# Tuning an antibody Fv against a Streptomyces acyl carrier protein

Target, the Streptomyces acyl carrier protein: MKAEYGNEADRTAALIEIWREVLGPQHLDEDSDLFEAGGASMHVLEIVGRVSEVMDVNVRLRQIFEYSTPKSLSVFLGASQLQSER

Starting Fv, numbered sequentially along each chain: VH: DVQLQESGPGLVKPSQSLSLTCTVTGYSDLDQVILNWIRQFPGNKLEWMGYIDFFGLTVYNPSLKSRISITRDTSKNQFFLQLNSVTTEDTATYYCAINPELNQYWGQGTLVTVSA VL: DIVLTQSPTIMSVSPGEKVTLTCSASSSSVGSQLYWYQQKPGSSPKVWIYSTSYLASGVPARFSGSGSGTSYSLTISSMEAEDAASYFCLQVYGDILTFGGGTKLELK

Backbone model:
């Protein structure tokens, strides 16, 4: 994961922006659930690609629907990074 | 390597149903993919027909909605297309394609001709 | 209903020239995604650009994508012989996918 996404707040802000880019203009925040905000299966594919590219991480489809808010995915990505450093 | 192979009859008579199978090899998480059926007409126009998602839910092109069915058997690594009440306008090369992530893998395609 | 228009149907370009392929949507769509596909004769289409501007794996850096609203472009900074192919745009809006009619790019 790129160094600029090492802290949760910066990661969460970037994920909110990815949600906005994929879902289009609407009010979105760290608690905005992808599917409640109108996301569908093809949006999940798009989010996987953008998160993987922007943050240089490996994210799978099922992780997006398990961690379907910017905050929850941010927390998961942070935890995953710590495990790989061990 | 991921490989997709379409199979089924190459010739179908008008008013009958077109049935195709897509067999996927080389990918282990088939219940975590989106599978699309796409066809290409003579003259090279592409038409998305529909997909089945990682929950098993289907979305169809509205132009085909009354005639199309997409199903799967992930235990056999197979996905199925049925198109009912075909006409000569359904003559095309039929492709399956999967989207596990942003990578998309396509079959080679199979020509289906609808002719009397 | 979204209609994607790609014109011209055929474009001939000399080696080394800049190429711009266009895709126009009949209406603006909120949250829509635009993909580009390359297809060579005898082969299935391949995703080339996703999300308007992100290159698929293995796509040469001379390719780029841009656009917003109803107007999108695929650009090749310097035409190579291997770039001769048909190019299709695809719009993803919600769950519905729509292909453009395609542009065949030929080498002069």
């Amino acid at each position: 994961m790129k160094a600029e996404y090492g802290n949760e707040a910066d990661r969460t802000a970037a994920l909110i922006e990815i949600w906005r880019e994929v879902l289009g203009p609407q009010h979105l925040d760290e608690d905005s659930d992808l599917f409640e905000a109108g996301g569908a299966s093809m949006h999940v594919l798009e989010i996987v690609g953008r998160v993987s590219e922007v943050m240089d991480v490996n994210v799978r489809l099922r992780q997006i629907f398990e961690y379907s808010t910017p905050k929850s995915l941010s927390v998961f990505l942070g935890a995953s990074q710590l495990q790989s450093e061990r | 390597d991921v490989q997709l192979q379409e199979s089924g009859p190459g010739l179908v008579k008008p008013s009958q149903s077109l049935s195709l199978t897509c067999t996927v090899t080389g990918y282990s998480d088939l219940d975590q993919v989106i599978l699309n059926w796409i066809r290409q007409f003579p003259g090279n126009k592409l038409e998305w027909m529909g997909y089945i998602d990682f929950f098993g839910l289907t979305v169809y092109n509205p132009s085909l909605k009354s005639r199309i069915s997409i199903t799967r058997d992930t235990s056999k690594n197979q996905f199925f297309l049925q198109l009912n009440s075909v006409t000569t306008e359904d003559t095309a090369t039929y492709y399956c394609a999967i989207n596990p992530e942003l990578n998309q893998y396509w079959g080679q395609g199979t020509l289906v001709t609808v002719s009397a | 209903d979204i209609v994607l228009t790609q014109s011209p149907t055929i474009m001939s370009v000399s080696p080394g020239e800049k190429v711009t392929l266009t895709c126009s949507a009949s209406s603006s769509s909120v949250g829509s995604q635009l993909y580009w596909y390359q297809q060579k004769p005898g082969s299935s289409p391949k995703v080339w650009i996703y999300s308007t501007s992100y290159l698929a794996s293995g796509v040469p850096a001379r390719f780029s994508g841009s656009g917003s609203g109803t107007s999108y472009s695929l650009t090749i900074s310097s035409m190579e012989a291997e770039d001769a192919a048909s190019y299709f745009c695809l719009q993803v809006y919600g769950d519905i996918l729509t292909f453009g009619g395609g542009t065949k790019l030929e080498l002069k």

All structures and outcomes here are computed predictions, untested by experiment.

## The loops around target M42, L45, E46 and R62

Trial 1, heavy-chain Q32W+I34S with light-chain S51H, came out behind the starting baseline in the prediction. Heavy-chain Q32 and I34, in CDR-H1, had rested against target R62 and S41/L45 respectively, while light-chain S51, in CDR-L2, had hydrogen-bonded to target E46. The variant could not be placed reliably, so crowding by the new rings and lost hydrophobic packing are only possible explanations.

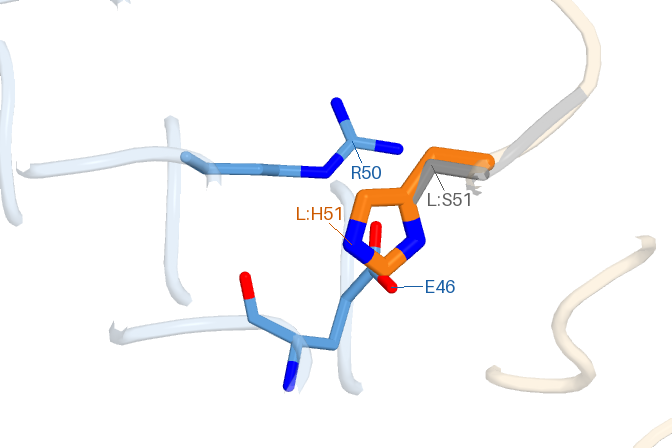
Light-chain S51H near target E46 and R50, with the old side chain gray, the new one orange and target residues blue. Only one of the repeated predictions is pictured each time, with dashes for its possible hydrogen bonds; a bond that most other predictions lack is treated as absent in the text.

Trial 2, light-chain G31T+L97M, was predicted to be harmless but no better, and was not kept. In CDR-L1, threonine gave up glycine's faint contacts with target V22–G24 and H43. In CDR-L3, methionine lay against target M42 as leucine had, consistent with one hydrophobic side chain standing in for another.

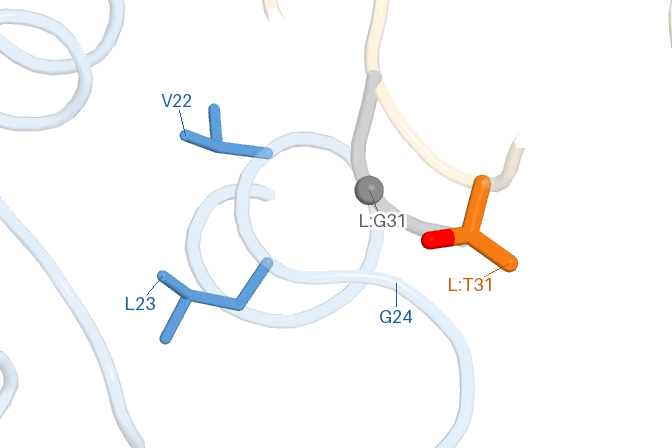
Light-chain G31T near target V22, L23 and G24.

In trial 3, heavy-chain Q32E left the modelled interface about as good as before and was set aside. Glutamate kept the packing against target R62 and added salt bridges to target R60 and R62. The contacts do not explain why these complementary charges brought no gain.

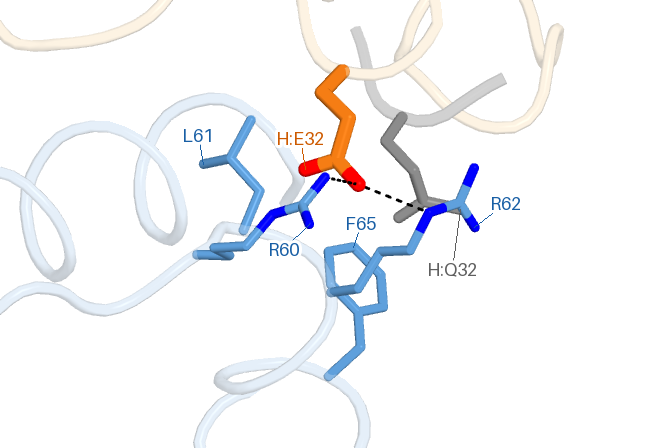
Heavy-chain Q32E beside target R60, L61, R62 and F65.

With heavy-chain N99V and light-chain G94Q in trial 4, the modelled interface deteriorated. The CDR-H3 asparagine had leaned on target L45, and the CDR-L3 glycine had brushed target M42 and H43. No dependable pose emerged. Valine should suit a leucine neighbour, but its branching, or the loss of glycine's flexibility, may have disturbed a loop.

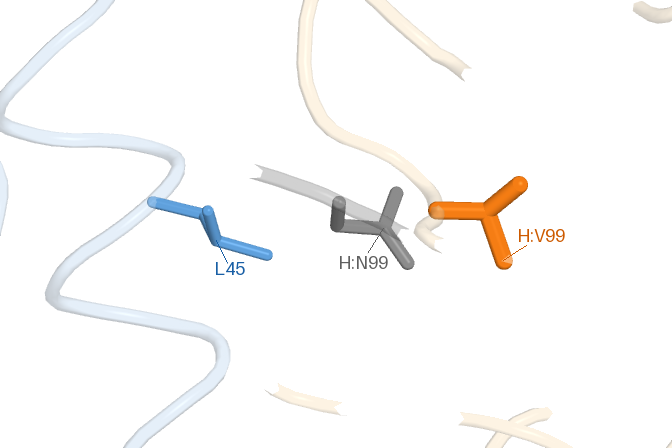
Heavy-chain N99V beside target L45.

Trial 5, heavy-chain Y51V with light-chain G31W, was predicted to bind worse. The CDR-H2 tyrosine had covered target S41 and M42, and the glycine had skimmed target V22–G24. Valine may have been too short or tryptophan too bulky, but the variant's placement was too uncertain to tell.

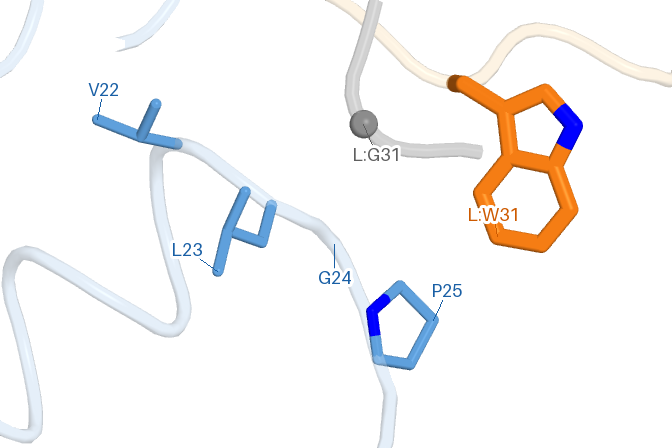
Light-chain G31W near target V22, L23, G24 and P25.

Trial 6 combined heavy-chain F54V with light-chain Y54R+D95W and fell behind in the prediction. Heavy-chain F54 had contacted target S41, V44 and F65, light-chain Y54 had lain against target R50, and light-chain D95 had grazed target A40 and S41. Without a trustworthy pose, lost aromatic packing and repulsion between arginines remain conjectures.

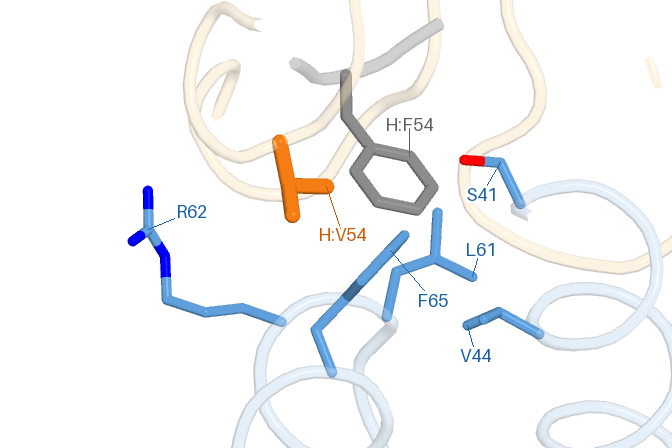
Heavy-chain F54V among target S41, V44, L61, R62 and F65.

Heavy-chain D29Q+I34G, in trial 7, was predicted to be very harmful. These CDR-H1 mutations removed both the charge that had paired with target R60 and the side chain that had touched target S41 and L45. Either loss could explain why no convincing complex formed in the model.

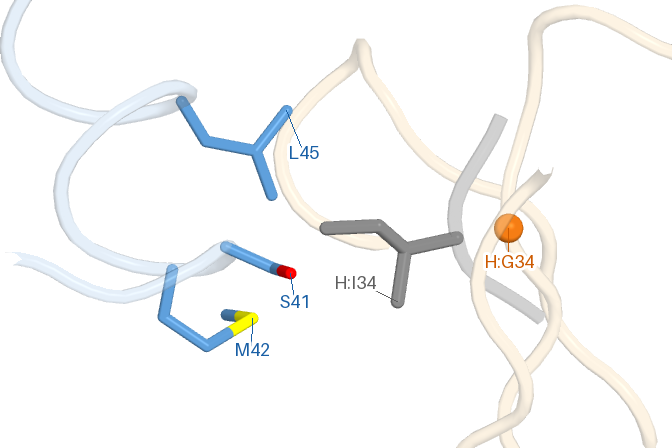
Heavy-chain I34G near target S41, M42 and L45.

## The charges at target E46 and R60

Trial 8, heavy-chain E101R with light-chain V30P, came out ahead in the prediction and became the baseline. In CDR-H3, glutamate had rested on target V48, whereas arginine formed a salt bridge with target E46. In CDR-L1, valine's packing against target G24 and P25 gave way to proline's glancing contact with target L23. Heavy-chain L102 also left target G49, and light-chain V92 left target M42. Better charge matching is a plausible cause, although neither mutation was tested alone.

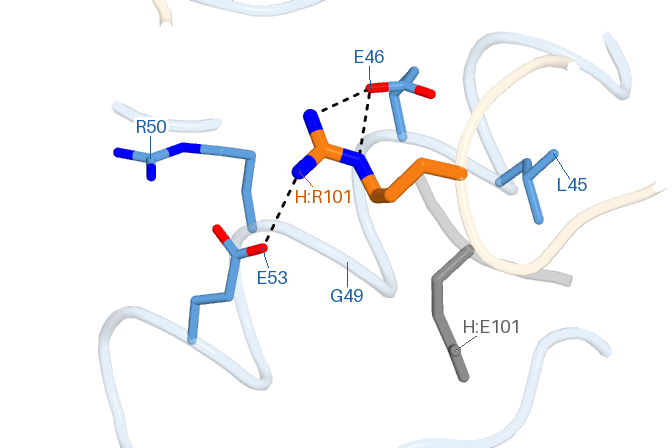
Heavy-chain E101R among target L45, E46, G49, R50 and E53.

In trial 9, light-chain Y35E was predicted to be harmful. This CDR-L1 tyrosine, originally hydrogen-bonded to target E46, only grazed it in the new baseline. The variant had no reliable pose, perhaps because it put one carboxylate near another.

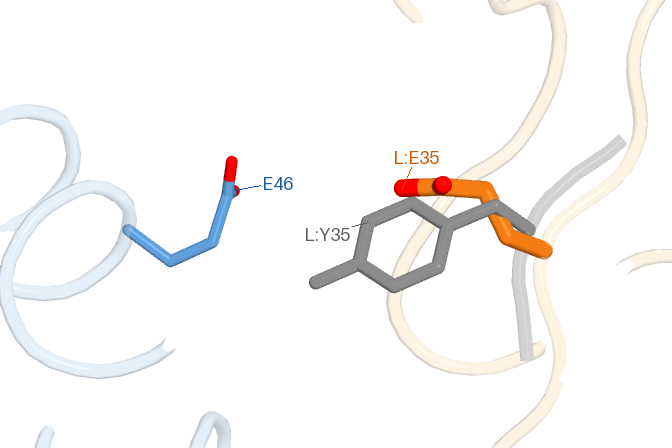
Light-chain Y35E beside target E46.

Trial 10 applied heavy-chain Q32E to the current baseline, and the modelled interface improved, so the mutation was kept. Glutamine had hydrogen-bonded to the backbone of target L61 and R62, while glutamate formed a salt bridge with target R60. Light-chain Y54 gained packing against target E53, and light-chain V92 returned to target M42. The same mutation had been neutral in trial 3, so its value depended on the rest of the binder.

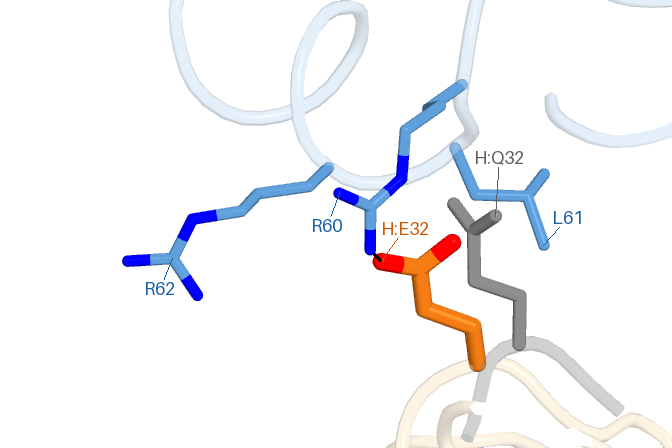
Heavy-chain Q32E beside target R60, L61 and R62.

Trial 11, heavy-chain E32R with light-chain G31S, was predicted to bind far worse. The acid paired with target R60 became a base, the glycine skirting target E21–G24 acquired a side chain, and no credible pose remained. Repulsion from target R60 and R62 is a likely contributor.

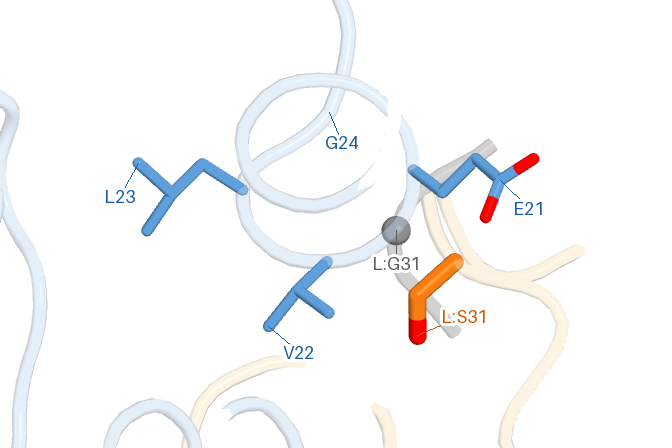
Light-chain G31S near target E21, V22, L23 and G24.

Heavy-chain N103S with light-chain G31S, in trial 12, came out behind in the prediction. Neither residue at the CDR-H3 position touched the target consistently. Light-chain S31 replaced glycine's faint contacts with packing against target L23 and G38 and backbone hydrogen bonds to target L23 and H43. However, the pose shifted: heavy-chain R101 lost a salt bridge it had acquired with target E53, and heavy-chain L102 left target M42. Local gains may thus have come at a cost elsewhere. The steeper drop in trial 11, which shared light-chain G31S, further implicates heavy-chain E32R.

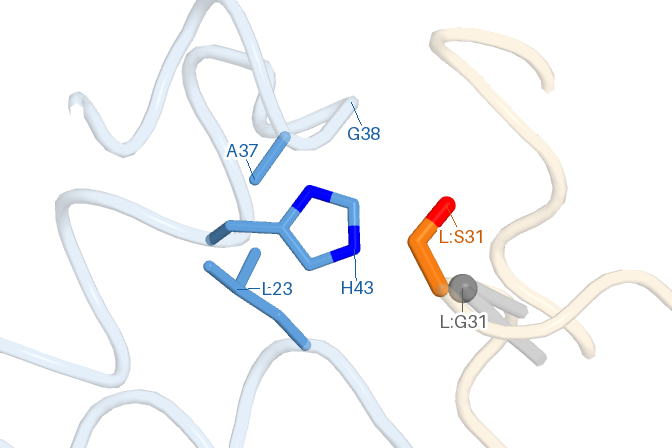
Light-chain G31S among target L23, A37, G38 and H43.

## The patches at target F65 and M42, and the edge at R50

In trial 13, heavy-chain F54L with light-chain Q33H+V92L was predicted to bind better, and all three were carried forward. The CDR-H2 leucine retained phenylalanine's contacts with target L61 and F65 and added target R62. In CDR-L1, glutamine had rested on target E46, whereas histidine packed against target V22 and hydrogen-bonded to its backbone. In CDR-L3, the longer leucine reached target H43 as well as M42. Heavy-chain D31 and E32 also gained hydrogen bonds to target R62 and L61 respectively. This suggests a closer fit across both chains, with no single mutation isolated.

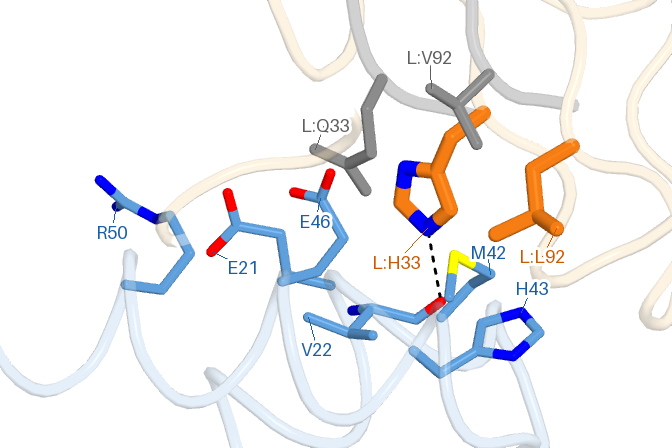
Light-chain Q33H+V92L near target V22, M42, H43 and E46.

With heavy-chain D29I and light-chain Y54N in trial 14, the modelled interface deteriorated sharply. Isoleucine lost aspartate's salt bridge to target R60 and found no lasting contact. In CDR-L2, tyrosine had hydrogen-bonded to target E21 and R50, but the shorter asparagine scarcely reached the latter. This trial alone could not separate the two losses.

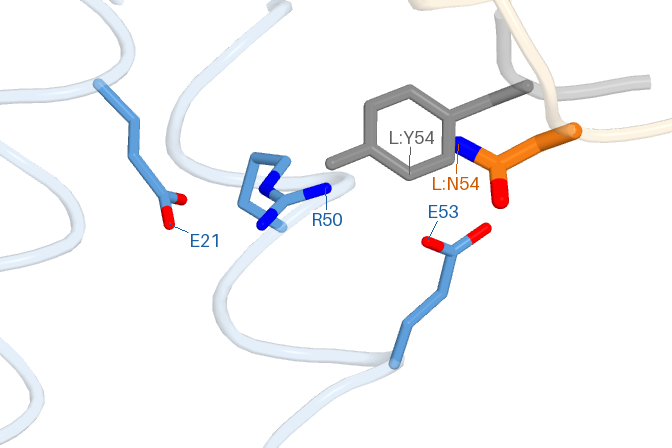
Light-chain Y54N near target E21, R50 and E53.

Trial 15, light-chain Y50D+Y54N, was predicted to be helpful and became the baseline. The framework mutation, light-chain Y50D, removed a hydrogen bond to target E53, and light-chain N54 only brushed that residue, giving up the bonds to target E21 and R50. Heavy-chain R101 lost its salt bridge to target E53 too. Meanwhile, heavy-chain D53 and F55 gained packing against target S41 and R62 respectively. Releasing one edge may have let CDR-H2 settle, though the contacts explain the gain poorly. Because light-chain Y54N was tolerated here, heavy-chain D29I became the likelier culprit in trial 14.

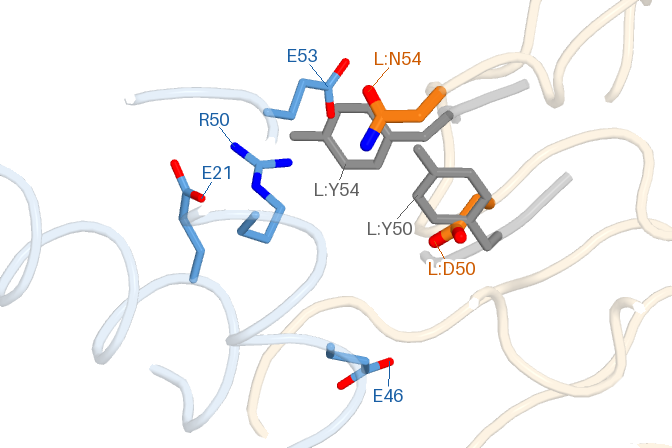
Light-chain Y50D+Y54N near target E21, E46, R50 and E53.

Trial 16, heavy-chain L54K with light-chain G94I, came out far behind in the prediction. Lysine kept leucine's contact with target F65 but lost target L61 and R62, and the hydrogen bonds CDR-H1 had gained in trial 13 disappeared. Isoleucine, like the glycine before it, made only marginal contact near target H43. A positive charge probably suits this arginine-flanked hydrophobic patch poorly, although replacing the glycine may also have mattered.

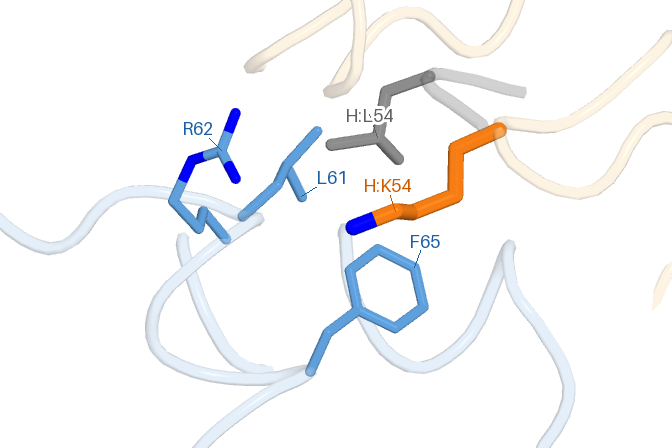
Heavy-chain L54K beside target L61, R62 and F65.

Heavy-chain Y51R+R101V, in trial 17, was predicted to bind much worse. Heavy-chain R51 stayed against target M42 and hydrogen-bonded to target S41, but heavy-chain D53 lost its own bond and packing to that serine. Heavy-chain R101 had by then only grazed target L45, and valine made no persistent contact. Disruption around target S41 is the more visible explanation, though the mutations were not separated.

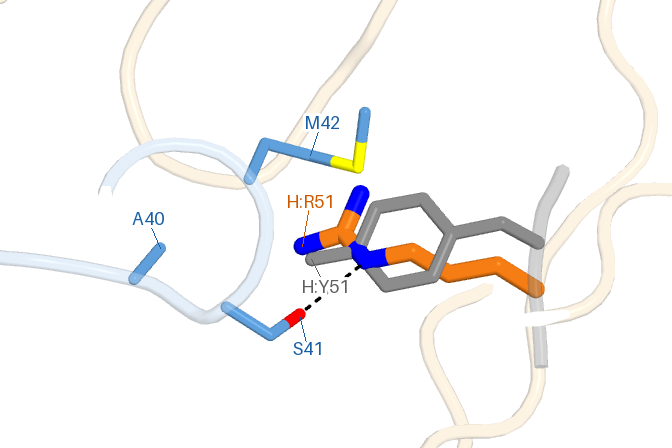
Heavy-chain Y51R beside target A40, S41 and M42.

## The whole interface

The best design came from trial 15 and was predicted to bind far better than the start, with a confidently modelled interface. It carried heavy-chain Q32E+F54L+E101R and light-chain V30P+Q33H+Y50D+Y54N+V92L.

Its sequence: VH: DVQLQESGPGLVKPSQSLSLTCTVTGYSDLDEVILNWIRQFPGNKLEWMGYIDLFGLTVYNPSLKSRISITRDTSKNQFFLQLNSVTTEDTATYYCAINPRLNQYWGQGTLVTVSA VL: DIVLTQSPTIMSVSPGEKVTLTCSASSSSPGSHLYWYQQKPGSSPKVWIDSTSNLASGVPARFSGSGSGTSYSLTISSMEAEDAASYFCLQLYGDILTFGGGTKLELK

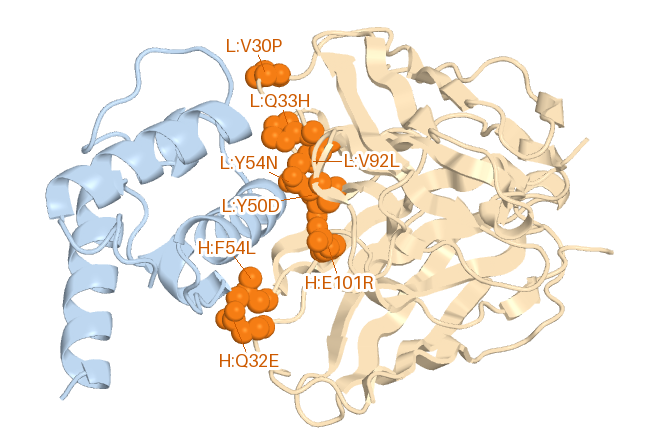
The final complex, with the target pale blue, the binder pale orange and side chains that differ from the start as orange spheres.

The predictions favor acids at heavy-chain 29 and 32, facing target R60 and R62, and hydrophobic residues at heavy-chain 54 and 55, here leucine and phenylalanine, over the patch around target F65. Around target S41–H43, they favor heavy-chain Y51 and D53 for packing and hydrogen bonding, with leucines at heavy-chain 102 and light-chain 92 against target M42. The favored design also offered hydrogen-bond donors, light-chain H33 and Y35, to target E46, and kept heavy-chain I34 and N99 against target L61 and L45 respectively. Contacts with target R50 and E53 appeared dispensable.

The predictions argue against an acid at light-chain 35. Less certainly, since these mutations came in combinations, they disfavor removing the charge at heavy-chain 29, putting bases at heavy-chain 32, 51 or 54, shrinking heavy-chain I34 or Y51, and replacing light-chain G94.